A nanobody against a Campylobacter DUF2442 protein

An aspartate near the start of a short helix sits amid the binding site on this target, a DUF2442 domain-containing protein from Campylobacter. Other acidic residues and several aromatic rings surround it.

Target sequence: MFCKITSVKALENYTLLIGFDDGKKFIYDILSLCEKFEVFRDLKTIKGLFKQVKIEPKGYALSWNSSIDISADEIYFGDTTKFVGG

Starting nanobody: QVQLVESGGGLVQAGGSLRLSCAASRRIDELYAVAWFRQAPGKEREFVAKIRWNLGFTTYGDSVKGRFTISRDKGKNTVYLQMDSLKPEDTAVYYCAAGERRISSTNPEVYEYWGQGTQVTVSS

Computed backbone of the complex, before any changes:
């Protein structure tokens, strides 16, 4: 099973719409990460940063900068990940 | 280059607990993730758990979620897998794997370093 990200869209309220190579799409809640990991709090406090999310080469991760990233498996199997289609 | 050595495997009764260790041969400044995989006879290698080395973020496979806990001690270059509420279905060779690149941990092909494995056998 290969969890490769094929699409990402920043939504309101610090959520992401994420598509994977198996055709599934998920809503992912960044706010819960901010509660668990201090480094993610920058996404709320630095103007514009949240919307700068990028898919890393080959779809193995999302990143916002050199310090803030999350891997495809952390999203796919995440406790706050919500399946929405596909 | 990193060498990984698993230890802590053995025979345990169903419902019991076991703690696996995966020690790295030297300090790793660029490790991204360390994971446990397992393989039972006649089955494909299955993802068990992953931890981000620096961040500490953990990910679990569905079959072990709530029963297994992955952790690490950066000072000892060691990752642990605490296995509670063990079932006969958990019987397998458990492998430690590590990678330095930002890569999904569910695909064993992405891991650069592998241990030799340690046998876990759960009797009913």
């Amino acid at each position: 099973m290969f969890c490769k990200i094929t699409s990402v869209k920043a939504l309101e309220n610090y959520t992401l719409l994420i598509g994977f190579d198996d055709g599934k799409k998920f809503i992912y809640d960044i706010l819960s990460l901010c509660e668990k990991f201090e480094v993610f709090r920058d996404l709320k406090t630095i103007k514009g940063l949240f919307k700068q999310v990028k898919i890393e080469p080959k779809g193995y991760a999302l990143s916002w900068n050199s310090s803030i990233d999350i891997s495809a498996d952390e999203i796919y199997f995440g406790d706050t990940t919500k399946f929405v289609g596909g | 280059q990193v060498q990984l050595v698993e230890s802590g495997g053995g025979l345990v009764q169903a419902g019991g607990s076991l703690r696996l260790s995966c020690a790295a041969s030297r300090r790793i400044d660029e490790l991204y993730a360390v994971a446990w995989f397992r393989q039972a006879p006649g089955k494909e290698r299955e993802f068990v758990a992953k931890i981000r080395w620096n961040l500490g973020f953990t990910t679990y496979g569905d079959s072990v979620k709530g029963r297994f806990t992955i952790s690490r001690d950066k000072g000892k270059n060691t990752v642990y897998l605490q296995m509670d509420s063990l079932k006969p279905e958990d019987t397998a060779v458990y492998y430690c794997a590590a990678g330095e690149r930002r890569i999904s941990s569910t695909n064993p092909e992405v891991y650069e370093y592998w241990g030799q494995g340690t046998q876990v056998t759960v009797s009913s």

None of these binders has been made or assayed, so structures and outcomes alike are predictions. Numbering runs sequentially along each chain, not by an antibody scheme, and that aspartate is the target's Asp73. Each trial mutates the template, meaning the best nanobody so far, and is compared with it.

1. What happens with tryptophan in place of Tyr32 in CDR1? Predicted binding is reduced. The tyrosine rests against the target's Asp69 and hydrogen-bonds to it, whereas the variant cannot be placed reliably. The larger ring, lacking a hydroxyl, may be unable to reproduce that bond.

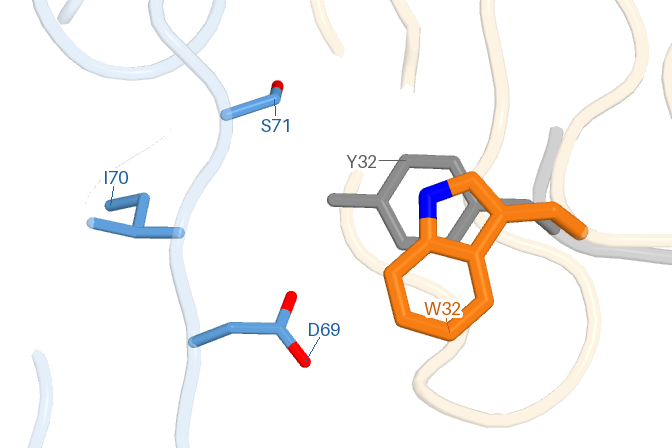
Tryptophan (orange) in place of Tyr32 (gray), overlaid on the template's pose beside target Asp69, Ile70 and Ser71 (blue). Here and below, any dashes link polar atoms that lie close in one sampled model; the discussion ignores those that don't recur across predictions.

2. How does methionine fare in place of Arg52 in CDR2? It scores below the template. Arginine forms salt bridges with the target's Asp69 and Glu74, and with methionine no dependable pose emerges. The missing positive charge is the likely cause.

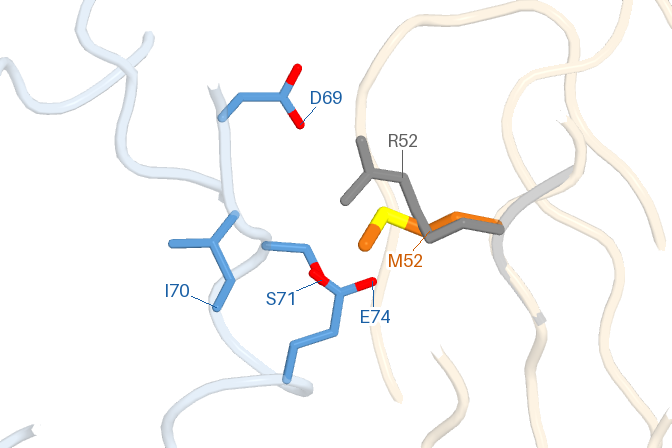
Methionine in place of Arg52, overlaid on the template's pose near target Asp69 and Glu74.

3. What does arginine do in place of Thr106 in CDR3? Predicted affinity falls. Threonine lies against the target's Asp73 and Phe77, while the variant's placement is uncertain. Despite the nearby acid, a charged group may suit this partly aromatic spot poorly.

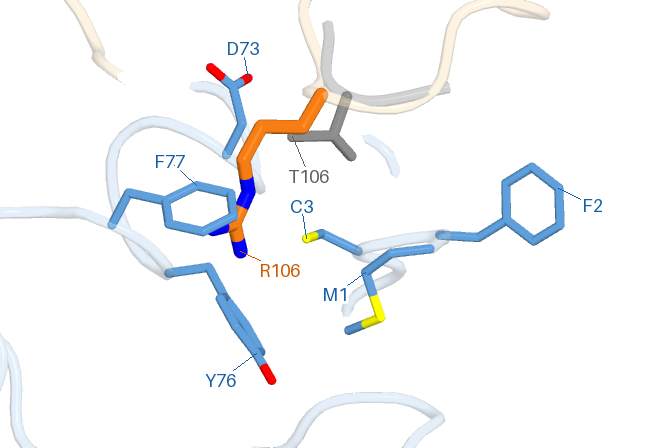
Arginine in place of Thr106, overlaid on the template's pose near target Phe2, Asp73, Tyr76 and Phe77.

4. What about phenylalanine in place of Thr106? Predicted binding is greatly improved. The ring keeps threonine's contacts with the target's Asp73 and Phe77 and also reaches Phe2, Cys3, Ala72 and Tyr76, apparently filling a largely hydrophobic hollow. Elsewhere, binder Phe47 now meets target Phe77, and binder Thr59 meets target Glu74. This variant becomes the template.

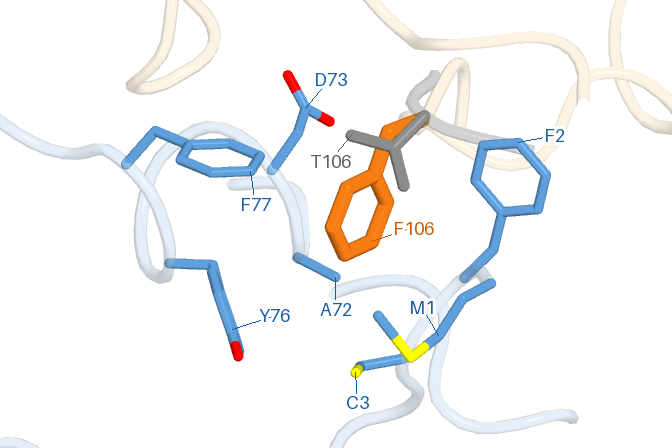
Phenylalanine in place of Thr106, with target Phe2, Cys3, Ala72, Asp73, Tyr76 and Phe77.

5. What follows from glycine in place of Ser104 in CDR3? The mutation is computed to be unfavorable. Serine only grazes the target's Ser71 and Asp73. Glycine makes a backbone hydrogen bond to Ser71, but binder Thr59 loses touch with target Glu74. Added loop flexibility may outweigh the new bond.

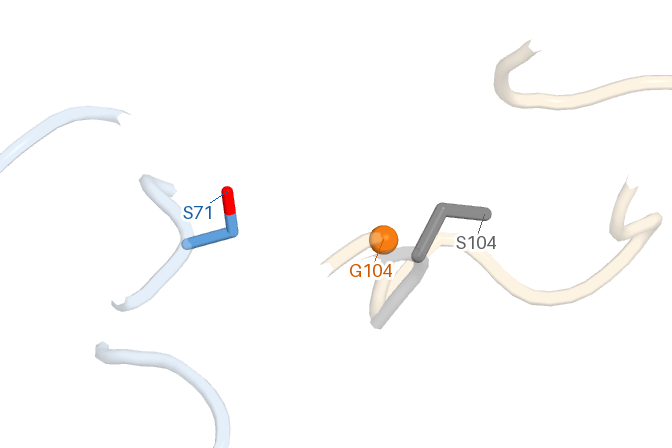
Glycine in place of Ser104, with target Ser71.

6. How does aspartate do in place of Thr59 in CDR2? Predicted affinity falls sharply. Threonine sits against the target's Asp73, Glu74 and Phe77, and the variant has no trustworthy pose. A carboxylate here would probably be repelled by those acids.

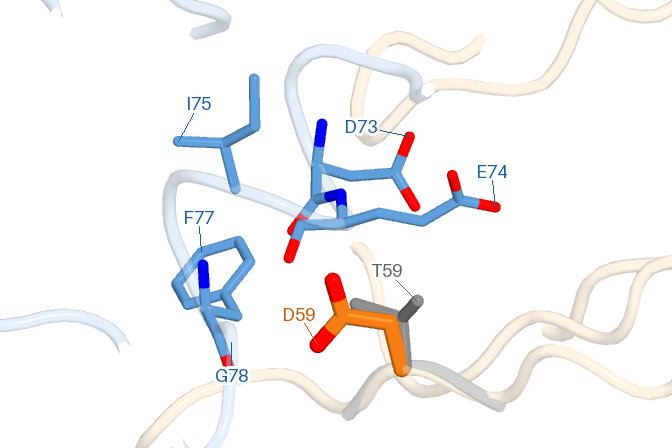
Aspartate in place of Thr59, overlaid on the template's pose near target Asp73, Glu74 and Phe77.

7. What is the effect of phenylalanine in place of Ser105 in CDR3? It scores far below the template. Serine touches the target's Tyr60, whereas the ring lies against Asp73, and binder Asn107 no longer rests on Tyr60. The bulk may disturb the loop's fit while crowding a charged group.

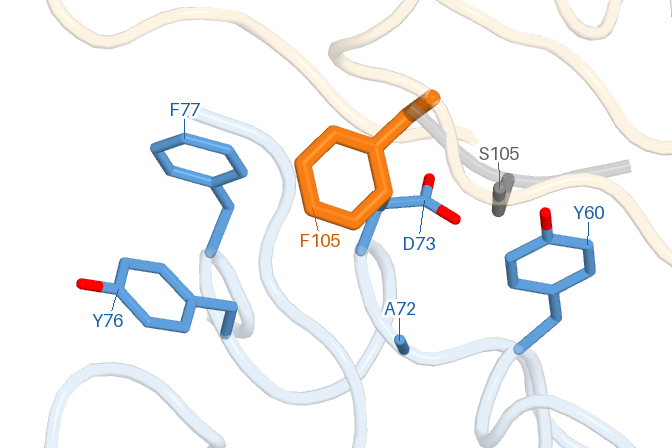
Phenylalanine in place of Ser105, with target Tyr60 and Asp73.

8. What comes of histidine in place of Arg52? Predicted binding is greatly reduced. In this template, arginine pairs with the target's Asp69 and Glu74 and also hydrogen-bonds to the Asp69 backbone. The variant cannot be positioned with confidence, plausibly because histidine is shorter and mostly neutral.

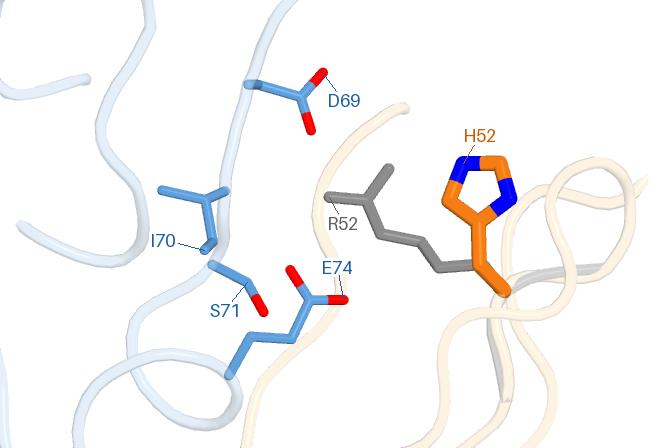
Histidine in place of Arg52, overlaid on the template's pose near target Asp69 and Glu74.

9. What does tyrosine do in place of Arg52? It is predicted to be highly damaging, and the pose is again uncertain. Tyrosine can donate a hydrogen bond, but that seems a poor substitute for a positive charge between the target's Asp69 and Glu74.

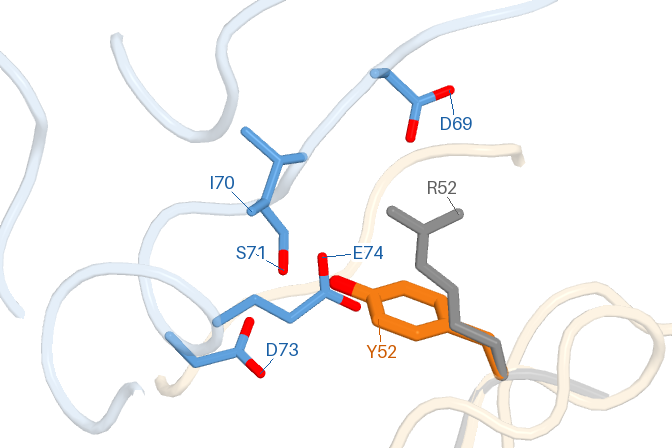
Tyrosine in place of Arg52, overlaid on the template's pose near target Asp69, Asp73 and Glu74.

10. How does tryptophan fare in place of Leu55 in CDR2? Predicted affinity falls. Leucine touches the target's Phe37 and Val39, and tryptophan adds Phe40. However, binder Asn107 and Pro108 lose their packing against target Tyr60 and Phe2, respectively, suggesting that the larger ring costs some fit across the interface.

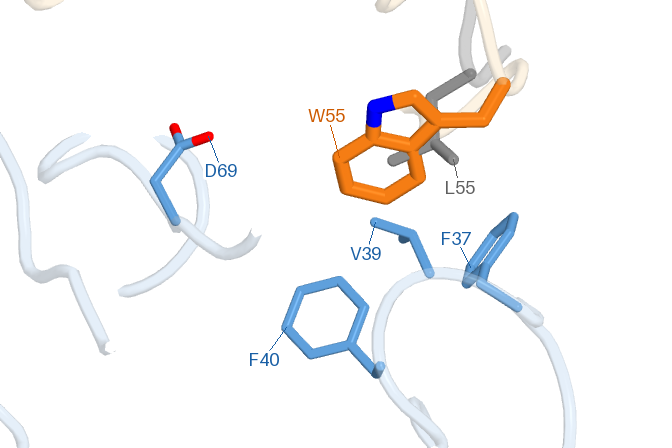
Tryptophan in place of Leu55, with target Phe37, Val39 and Phe40.

11. What happens with valine in place of Arg102 in CDR3? The mutation is computed to be strongly unfavorable. Arginine forms a salt bridge with the target's Asp69 and hydrogen-bonds to the backbone of Asn65 and Ser66. Valine's side chain can do neither, which probably explains why no reliable pose is found.

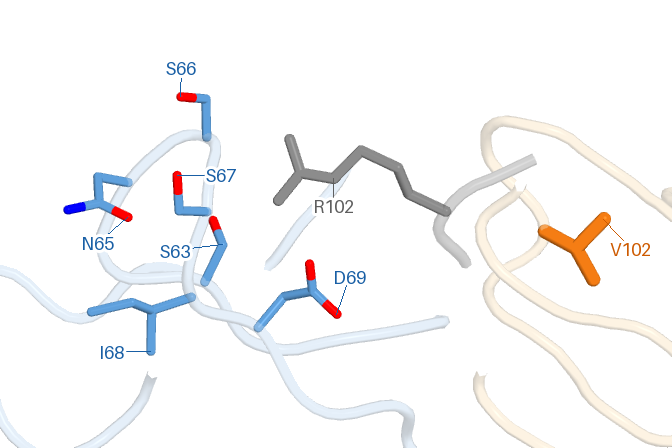
Valine in place of Arg102, overlaid on the template's pose near target Asn65, Ser66 and Asp69.

12. What about arginine in place of Lys50 in CDR2? Predicted binding is greatly reduced. Lysine hydrogen-bonds to the target's Ser71 and forms salt bridges with Asp73 and Glu74. Arginine keeps Ser71 and Asp73 but loses Glu74, the nanobody shifts, and its Phe47, Arg52 and Thr59 give up contacts. Charge alone seems insufficient where lysine's compact tip fits.

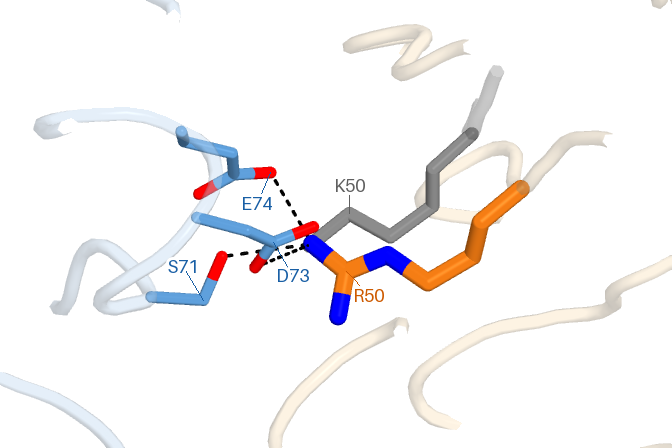
Arginine in place of Lys50, with target Ser71, Asp73 and Glu74.

13. What follows from glutamate in place of Ile103 in CDR3? Predicted affinity rises. Isoleucine simply leans on the target's Tyr60. Glutamate lies against Glu56, Lys58 and Tyr60 and hydrogen-bonds to the backbone of Lys58, Gly59 and Tyr60. Binder Tyr32 and Arg102 also gain packing against target Asp69 and Glu56, respectively. These gains apparently outweigh having like charges close together, with Glu103 near target Glu56 and binder Arg101 near target Lys58. The mutation joins Phe106 in the template.

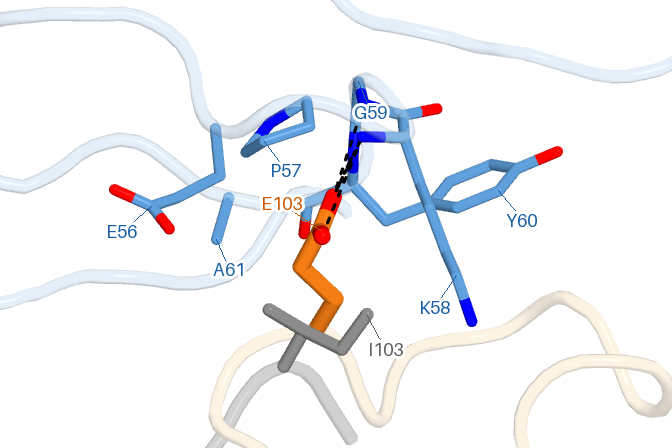
Glutamate in place of Ile103, with target Glu56, Lys58, Gly59 and Tyr60.

14. How does valine do in place of Phe57 in CDR2? It scores far below the template. Phenylalanine touches the target's Leu33, Phe37 and Glu74, and valine misses Leu33. Binder Arg52, Leu55 and Glu103 lose contacts too. A short, branched side chain probably leaves this patch underfilled.

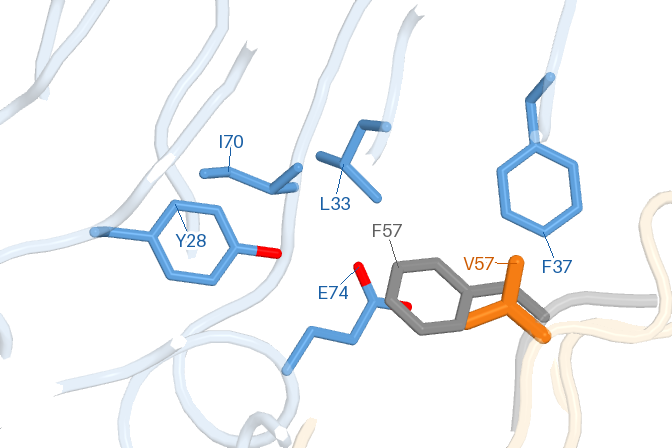
Valine in place of Phe57, with target Leu33, Phe37 and Glu74.

15. How does methionine do in place of Phe57? It is predicted to be advantageous. Methionine also gives up the target's Leu33 and keeps Phe37 and Glu74, but it reaches Phe40, as binder Leu55 now does. A long, flexible chain may follow this aromatic surface better than a rigid ring. Met57 is carried into the template.

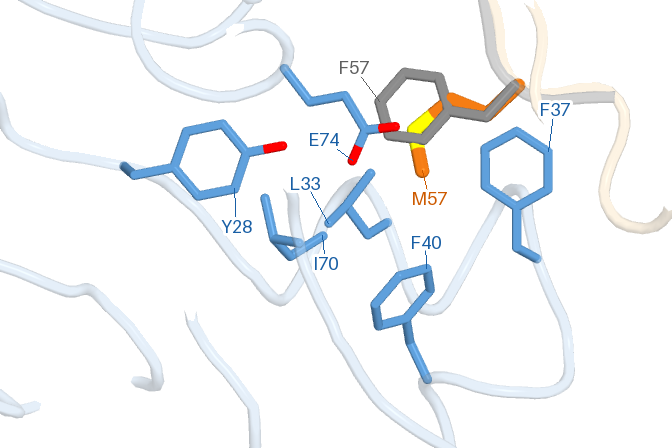
Methionine in place of Phe57, with target Leu33, Phe37, Phe40 and Glu74.

16. What comes of isoleucine in place of Pro108 in CDR3? Predicted binding is reduced. Either residue touches the target's Phe2, but binder Leu55 and Met57 part from target Phe40, and binder Phe47 from target Asp73. Proline's rigidity may help seat the wider interface.

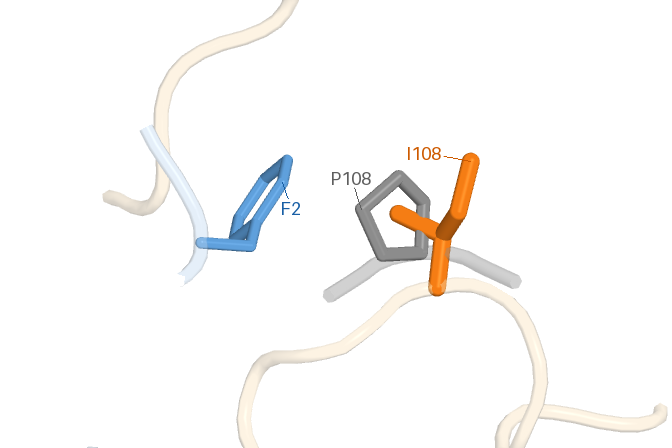
Isoleucine in place of Pro108, with target Phe2.

17. What is the effect of aspartate in place of Asn107 in CDR3? Predicted affinity falls. Both residues touch the target's Phe2 and Tyr60 and hydrogen-bond to Tyr60, so the local contacts do not explain the result. Farther off, binder Leu55 loses target Phe40 and binder Arg102 no longer rests against target Ser63, although binder Arg101 escapes the like charge of target Lys58.

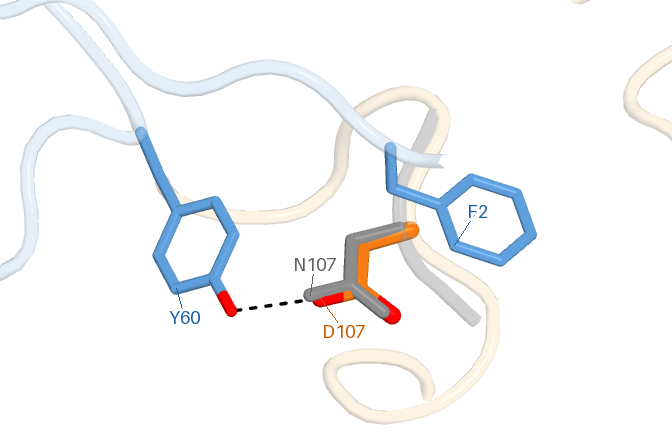
Aspartate in place of Asn107, with target Phe2 and Tyr60.

The best design overall is that of trial 15, carrying Met57, Glu103 and Phe106. Its predicted binding is greatly improved over the starting nanobody's, and its interface is modelled with confidence.

Final nanobody: QVQLVESGGGLVQAGGSLRLSCAASRRIDELYAVAWFRQAPGKEREFVAKIRWNLGMTTYGDSVKGRFTISRDKGKNTVYLQMDSLKPEDTAVYYCAAGERRESSFNPEVYEYWGQGTQVTVSS

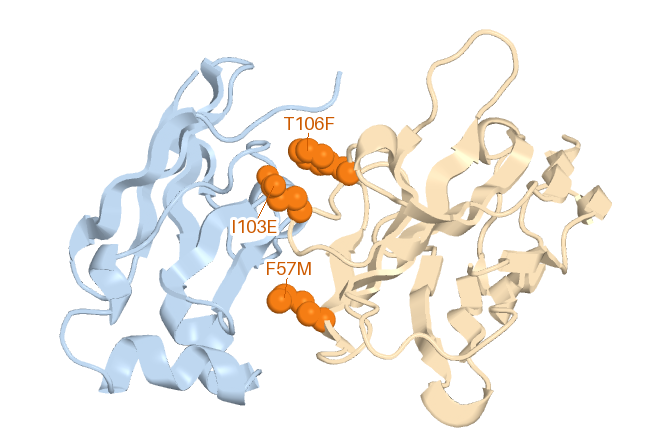
The whole final complex, with the target pale blue, the binder pale orange and the side chains that differ from the start as orange spheres.

What does this target want from a binder? The predictions favor positive charges fitted to its acidic centre: binder Lys50 against target Asp73 and Glu74, Arg52 against Asp69 and Glu74, and Arg102 against Glu56 and Asp69. The binder's neutral Tyr32 and Thr59 add hydrogen bonds there.

Around that centre, they favor an aromatic ring at binder position 106, among target Phe2, Tyr76 and Phe77, and flexible hydrophobic chains at 55 and 57, against target Phe37 and Phe40. At 103 they favor a glutamate that can accept hydrogen bonds from the target's backbone between Lys58 and Tyr60.

On the binder, the predictions argue against replacing Arg52 or Arg102, exchanging Lys50 even for arginine, putting an acid at 59 or 107, or putting arginine at 106. They also disfavor bulkier residues at 32, 55 and 105, a short one at 57, and changes likely to loosen CDR3, such as introducing glycine at 104 or removing Pro108.